Side-chain substitutions in a minibinder against a bacterial transcriptional regulator

A phenylalanine near the end of the target chain lies against both helices of the starting binder, a miniprotein of 63 residues. The target is a transcriptional regulator from the Terrabacteria group, possibly a single domain of it, and the site is mostly helical, with leucines and methionines set among lysines and arginines. Every effect on binding described here, like every structure, is predicted by computation and has not been measured.

Target sequence: MRTNFDDGLPIFQQIAEMFEDDILTGVYNEEEEVISTTQFAITFQINPATAVKGIALLVNEGVLYKKIGLGMYVVAKGAKLIVMKKRRERLMTIFTS

Starting binder: SEAAKVAHARRAVPHYSRYHRGRLENVRRAAGTLSEEREERNREVDEIFREILEMLRRVIEAA

Each design makes one substitution in the template, meaning the best binder so far, and is compared with it. The starting binder is the first template.

Design 1. The binder takes phenylalanine in place of Glu44, a residue of its second helix that rests against the target's Leu81. The substitution is predicted to weaken binding and is not kept. No reliable model of the complex emerges, so the contacts of the ring are unknown. One possible cost is the loss of a negative charge beside a target helix rich in basic residues.

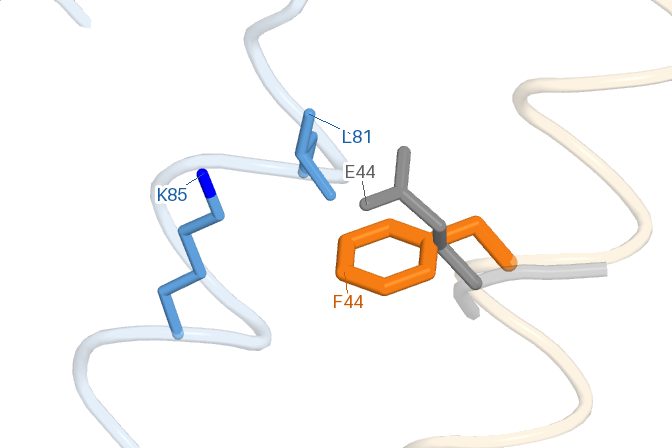
Phenylalanine (orange) in place of the binder's Glu44 (gray), with target residues Leu81 and Lys85 in blue. In every panel, a dashed line is a polar contact in that particular model; the text follows the consensus of the predictions, so the two can differ.

Design 2. Tryptophan in place of Glu44 offers a larger ring where the glutamate meets the target's Leu81. Predicted affinity is lower than the template's, and the glutamate stays. The binder again cannot be placed with confidence. Although tryptophan can donate a hydrogen bond, it shares phenylalanine's bulk and lack of charge, either of which may be responsible.

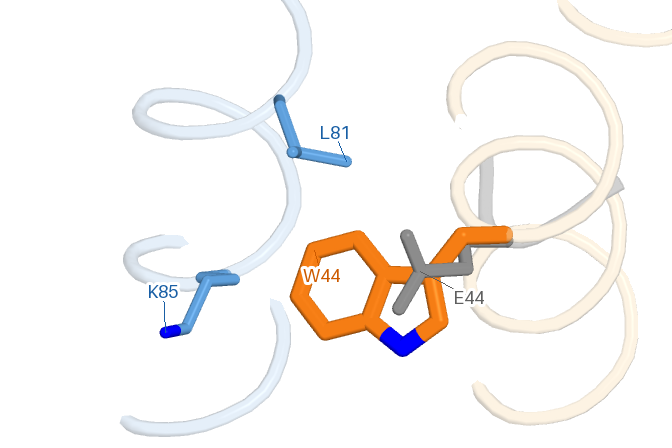
Tryptophan in place of Glu44, shown with the target's Leu81 and Lys85.

Design 3. This design has valine in place of Ile48, which extends from the second helix to touch the target's Met84, Lys85 and Arg88. Binding is predicted to weaken, so the template is unchanged. The bound arrangement is uncertain. Valine keeps the branching of isoleucine but is one carbon smaller, which suggests that the full nonpolar volume matters here.

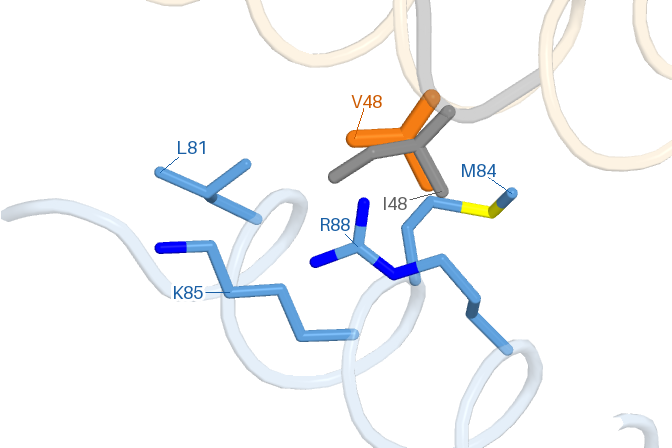
Valine in place of Ile48, with Leu81, Met84, Lys85 and Arg88 of the target.

Design 4. Glutamate in place of Ile48 puts an acid where the isoleucine meets the target's Met84, Lys85 and Arg88. The design has lower predicted affinity and is set aside. It yields no dependable structure. Two basic neighbours might seem to invite a negative charge, but lysine and arginine have long hydrocarbon stems, and these, with the methionine, probably make a surface better suited to a nonpolar partner.

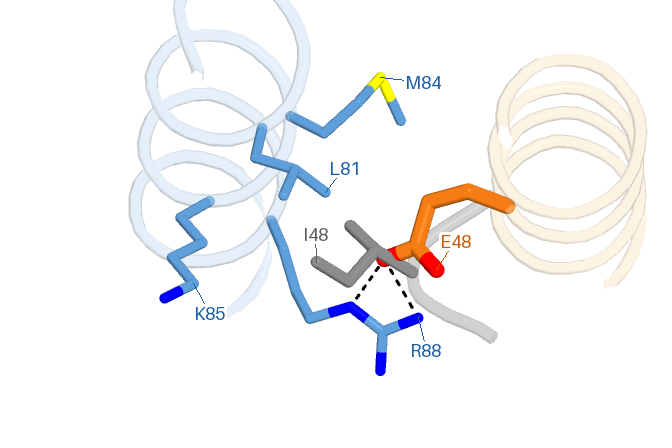
Glutamate in place of Ile48, with the target's Leu81, Met84, Lys85 and Arg88.

Design 5. On the first helix, arginine in place of His8 changes a residue that touches the target's Leu9 and Phe95. Predicted affinity is about the same, and the template keeps its histidine. The arginine lies against the target's Ile94 and Phe95. It exchanges one nonpolar neighbour for another without forming a salt bridge, apparently an even trade.

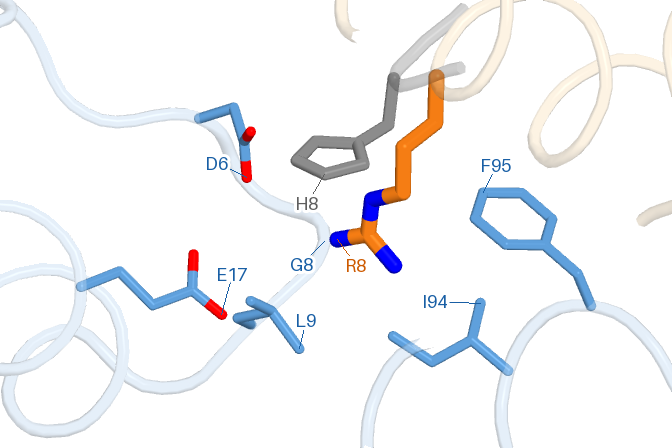
Arginine in place of His8, with target residues including Leu9, Ile94 and Phe95.

Design 6. Next comes tyrosine in place of Glu44, the binder's neighbour to Leu81 of the target. This is predicted to weaken binding and is dropped. The model is too uncertain to show contacts. Three different aromatic residues now behave alike, although they cannot tell us whether adding a ring or removing the acid is the cause.

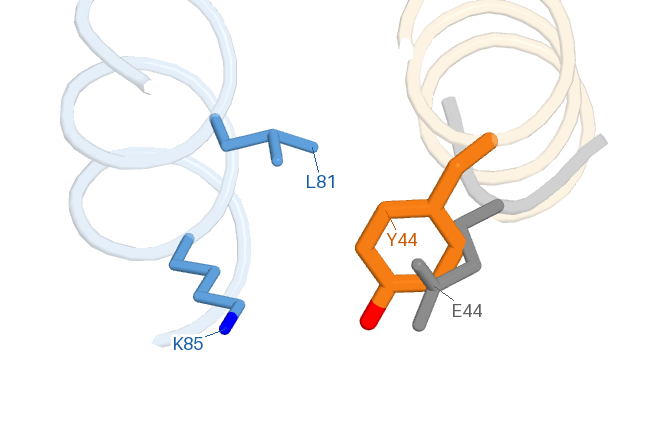
Tyrosine in place of Glu44, drawn with the target's Leu81 and Lys85.

Design 7. Methionine in place of Ile52 alters a second-helix residue that sits against the target's Arg88 and Leu91. Predicted affinity is lower, and isoleucine is retained. There is no trustworthy picture of the new contacts. Both side chains are hydrophobic, so the difference may lie in shape: methionine is unbranched and flexible, and gives up more freedom when it is buried.

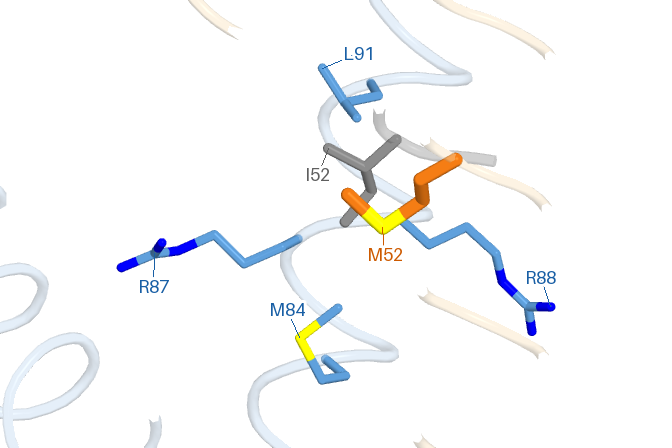
Methionine in place of Ile52, with the target's Met84, Arg87, Arg88 and Leu91.

Design 8. With tyrosine in place of Ile52, an aromatic ring replaces the side chain that touches the target's Arg88 and Leu91. The substitution is predicted to weaken binding greatly, and the template stands. The binder finds no well-defined position on the target. A rigid ring with a polar tip is plausibly much harder to accommodate here than methionine.

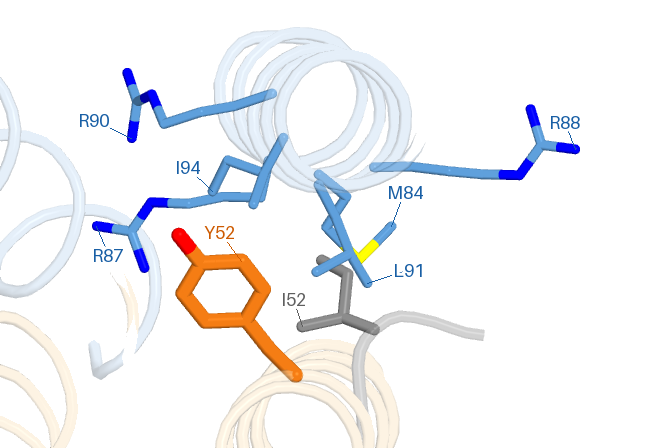
Tyrosine in place of Ile52, with target residues including Met84, Arg87, Arg88 and Leu91.

Design 9. Leucine in place of Ile52 presents an isomer of the original residue to the target's Arg88 and Leu91. Predicted affinity is lower, so leucine is not adopted. The geometry of the complex is again unresolved. Since size and hydrophobicity hardly change, the likely distinction is where the side chain branches, which in isoleucine is next to the backbone.

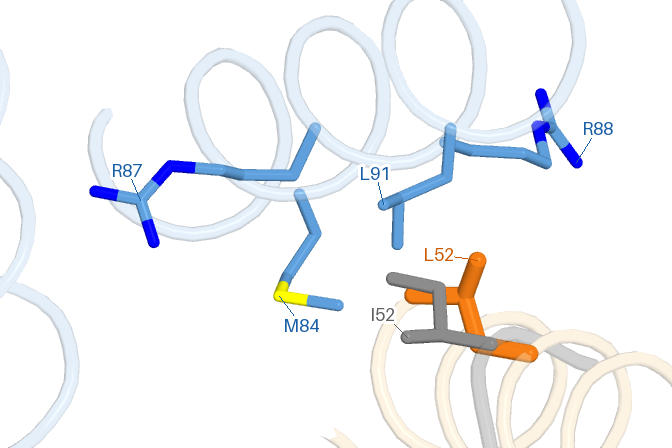
Leucine in place of Ile52, with Met84, Arg87, Arg88 and Leu91 of the target.

Design 10. The first helix receives phenylalanine in place of Arg23, which has no consistent contact with the target. Predicted affinity is much higher, and this design becomes the template. The ring lies against the target's Lys80, while the binder's Val45 also reaches Lys80 and its Ile52 gains a contact with the target's Arg87. A reasonable inference is that the ring covers the lysine's hydrocarbon stem, while removing the arginine relieves repulsion from a basic surface. A position can thus matter even when its original residue is not part of the interface.

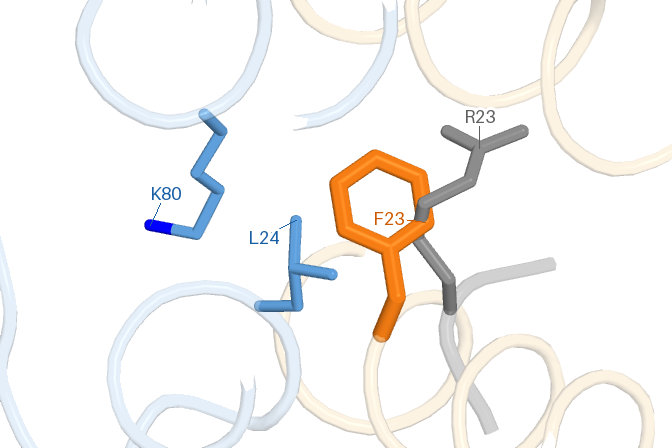
Phenylalanine in place of Arg23, with the target's Leu24 and Lys80.

Design 11. In the template that now carries Phe23, lysine in place of Glu51 reverses the charge of a second-helix residue that forms a salt bridge with the target's Arg88. The substitution is predicted to weaken binding and is not carried forward. The lysine makes no lasting contact, and the binder's Ile48, Ile52 and Met55 lose touch with the target's Lys85, Arg87 and Met92, respectively. The salt bridge seems to help hold this stretch of helix against the target.

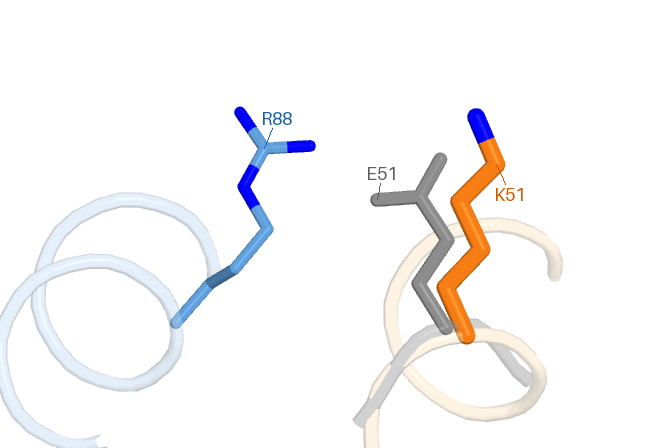
Lysine in place of Glu51, shown with the target's Arg88.

Design 12. Tyrosine in place of Glu44 returns, this time alongside Phe23, in a template where the glutamate still touches the target's Leu81. Predicted affinity is much lower, and Glu44 remains. The tyrosine contacts both Leu81 and Lys85 of the target, so lost packing does not explain the result. As with the earlier rings at this position, the missing negative charge may matter more than any surface covered.

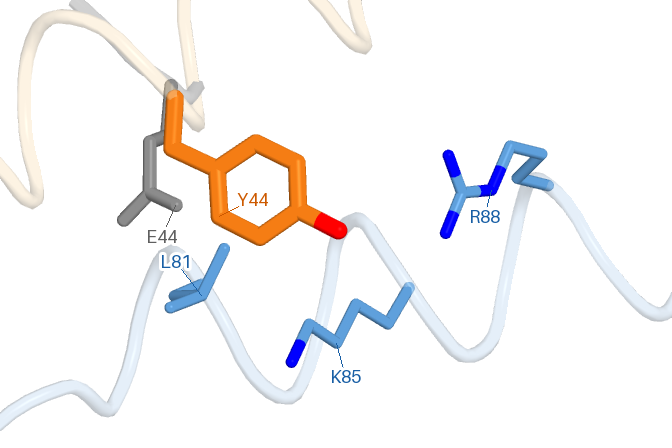
Tyrosine in place of Glu44, with the target's Leu81, Lys85 and Arg88.

Design 13. Glutamine in place of Ile48 brings a neutral polar group to the position that spans the target's Met84, Lys85 and Arg88. Binding is predicted to weaken sharply, and the design is set aside. Of those partners, glutamine keeps only Met84. The binder's Ile52 gains the target's Met84 but loses Arg87, and its Tyr16 loses a hydrogen bond to that arginine. A new hydrogen bond from the binder's Lys5 to the backbone of the target's Phe95 evidently does not compensate. Together with valine and glutamate, this suggests that position 48 needs both sufficient size and nonpolar character.

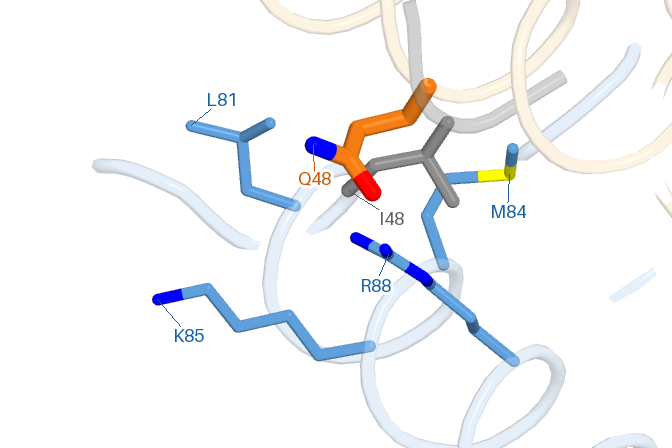
Glutamine in place of Ile48, with target residues Leu81, Met84, Lys85 and Arg88.

Design 14. Earlier in the second helix, glutamate in place of Arg41 reverses the charge of a residue lying against Lys77, in a loop of the target. This is predicted to strengthen binding, and Glu41 joins Phe23 in the template. The glutamate rests on the target's Gly78 and forms a hydrogen bond to its backbone. The binder's Arg38 and Phe49 gain contacts with the target's Glu30 and Leu24, respectively, while its Tyr16 trades the hydrogen bond to the target's Arg87 for simple packing. Glu41 also comes close to the like charge of Glu30, but the backbone bond and the removal of a positive charge beside Lys77 probably outweigh that repulsion.

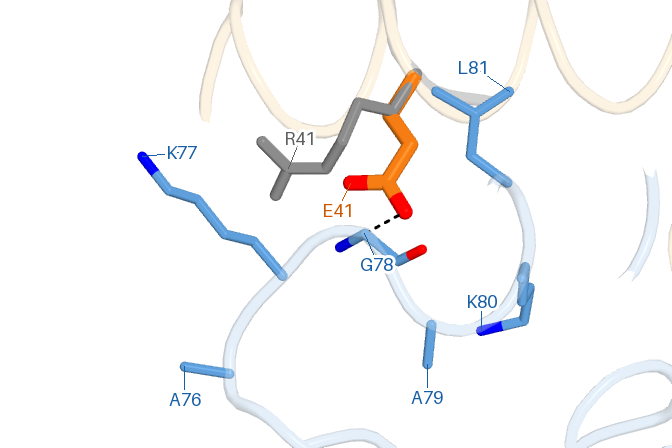
Glutamate in place of Arg41, with the target segment from Ala76 to Leu81.

Design 15. Tryptophan in place of Ile52 puts the largest side chain where isoleucine now touches the target's Arg87, Arg88 and Leu91. Predicted affinity is far lower, leaving the template as it is. No convincing bound structure results. Both aromatic replacements at this position cost more than methionine or leucine, as one would expect of a snug space fitted to isoleucine.

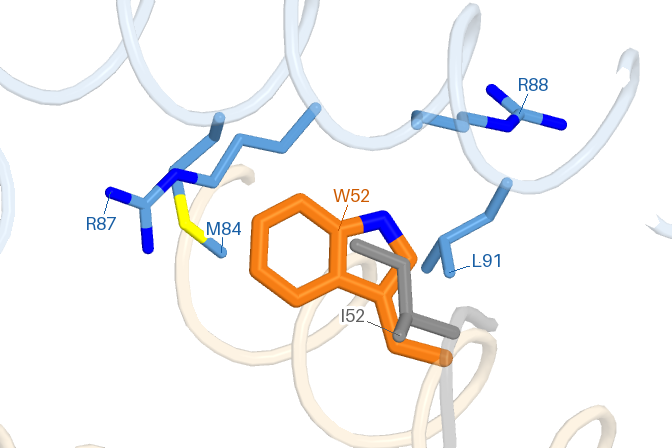
Tryptophan in place of Ile52, with the target's Met84, Arg87, Arg88 and Leu91.

Design 16. The binder takes leucine in place of His8, whose only partner in this template is the target's Phe95. Predicted affinity is essentially unchanged, and histidine stays. Leucine touches the target's Ile94 as well as Phe95, just as arginine does at this position. That such different side chains fare alike suggests a tolerant spot at the edge of the interface.

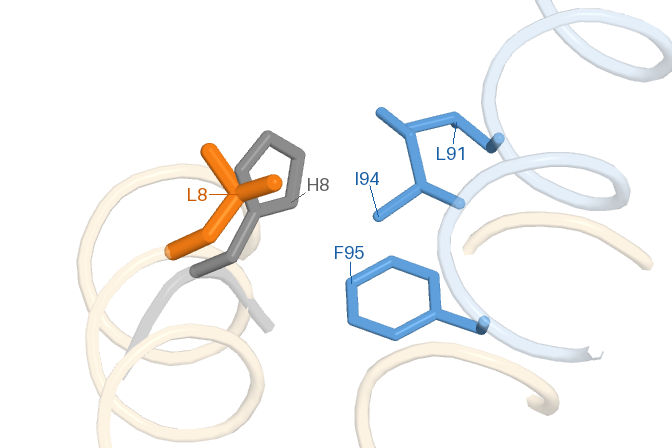
Leucine in place of His8, with the target's Leu91, Ile94 and Phe95.

Design 17. Arginine in place of Phe49 replaces a second-helix ring that lies against the target's Leu24 and Met84. The substitution is predicted to weaken binding greatly and is discarded. Arginine keeps the contact with Met84 but loses Leu24. On the binder's first helix, Tyr16 picks up the target's Met84, and Tyr19 shifts its packing from the target's Asp21 to Leu24. The likely cost is that a charged group now occupies a hydrophobic patch that the ring covers well.

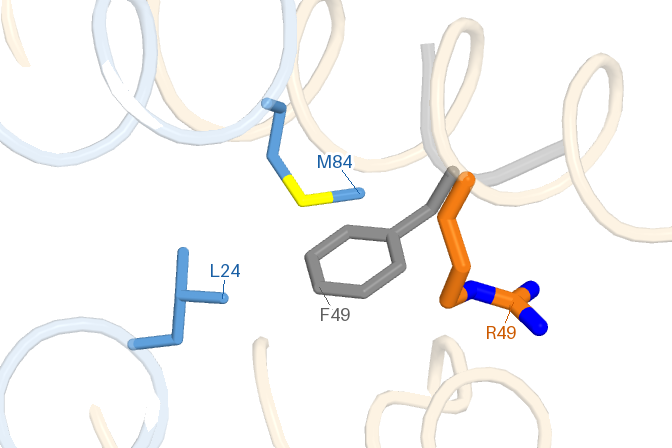
Arginine in place of Phe49, with Leu24 and Met84 of the target.

Design 18. Leucine in place of Tyr19 changes a first-helix residue that both leans on the target's Asp21 and forms a hydrogen bond with it. Predicted affinity is higher, and Leu19 enters the template. Leucine still touches Asp21, while the binder's His15 now supplies a hydrogen bond to that aspartate and its Tyr16 regains one to the target's Arg87. The smaller side chain may let its neighbours settle into better positions, so a lost hydrogen bond has to be weighed against what forms around it.

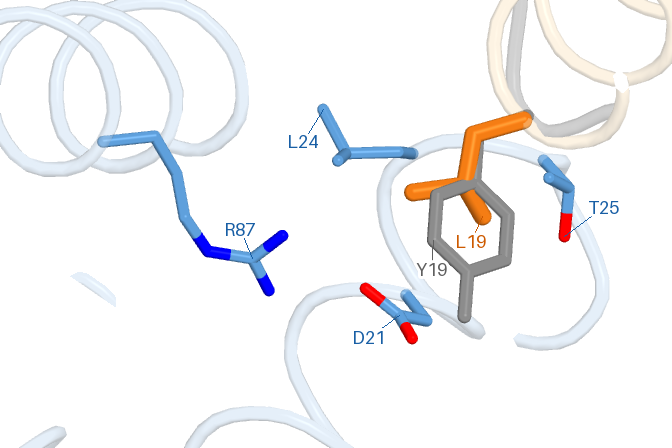
Leucine in place of Tyr19, with the target's Asp21, Leu24, Thr25 and Arg87.

Design 19. Leucine in place of His8 is repeated in the template containing Leu19, where the histidine touches the target's Phe95. Predicted binding stays about level, and the substitution is not kept. Leucine again meets the target's Ile94 and Phe95, and the binder's Lys5 also reaches Ile94. Extra contact in this corner appears to add little.

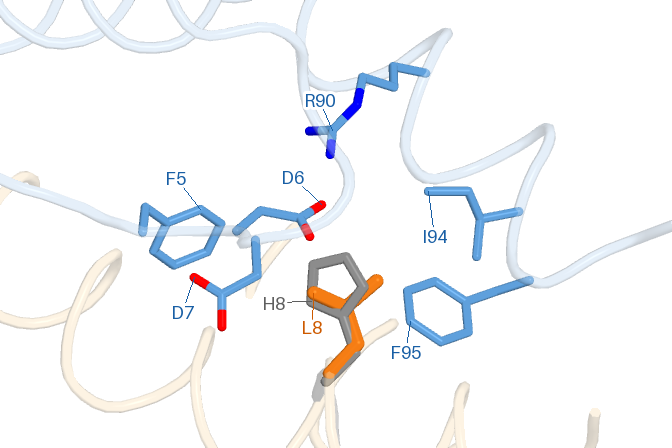
Leucine in place of His8, with target residues including Arg90, Ile94 and Phe95.

The best of the series is design 18, which has phenylalanine in place of Arg23, glutamate in place of Arg41 and leucine in place of Tyr19. Its predicted affinity is much higher than that of the starting binder, and its interface is modelled with confidence.

Final binder: SEAAKVAHARRAVPHYSRLHRGFLENVRRAAGTLSEEREEENREVDEIFREILEMLRRVIEAA

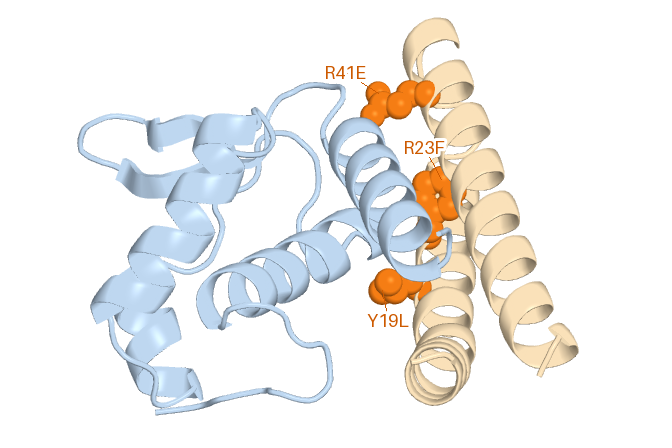
The whole final complex, with the target in pale blue, the binder in pale orange and the side chains that differ from the start as orange spheres.

Against this target, the predictions favor a row of nonpolar side chains laid along the target helix that runs through Lys80, Met84, Arg88 and Leu91. The binder's Ile48, Phe49 and Ile52 form the centre of that row, and each is preferred to every replacement tried. At one end, phenylalanine is strongly favored over arginine at binder position 23, where it joins Val45 against the target's Lys80. At the other, the binder's Met55, Leu56 and Val59 cover the target's Leu91, Met92 and Phe95, although no substitution tests their contribution.

Around this row, the predictions favor glutamates on the binder: at 51 for the salt bridge to the target's Arg88, at 44 beside its Leu81, and at 41 for the backbone of its Gly78. They prefer leucine to tyrosine at binder position 19, with His15 and Tyr16 supplying hydrogen bonds to the target's Asp21 and Arg87. Binder position 8 accepts histidine, arginine or leucine about equally. The choices the predictions advise against are positive charges at binder positions 23, 41, 49 and 51, aromatic rings at 44 and 52, smaller or polar residues at 48, and even close relatives of isoleucine at 52.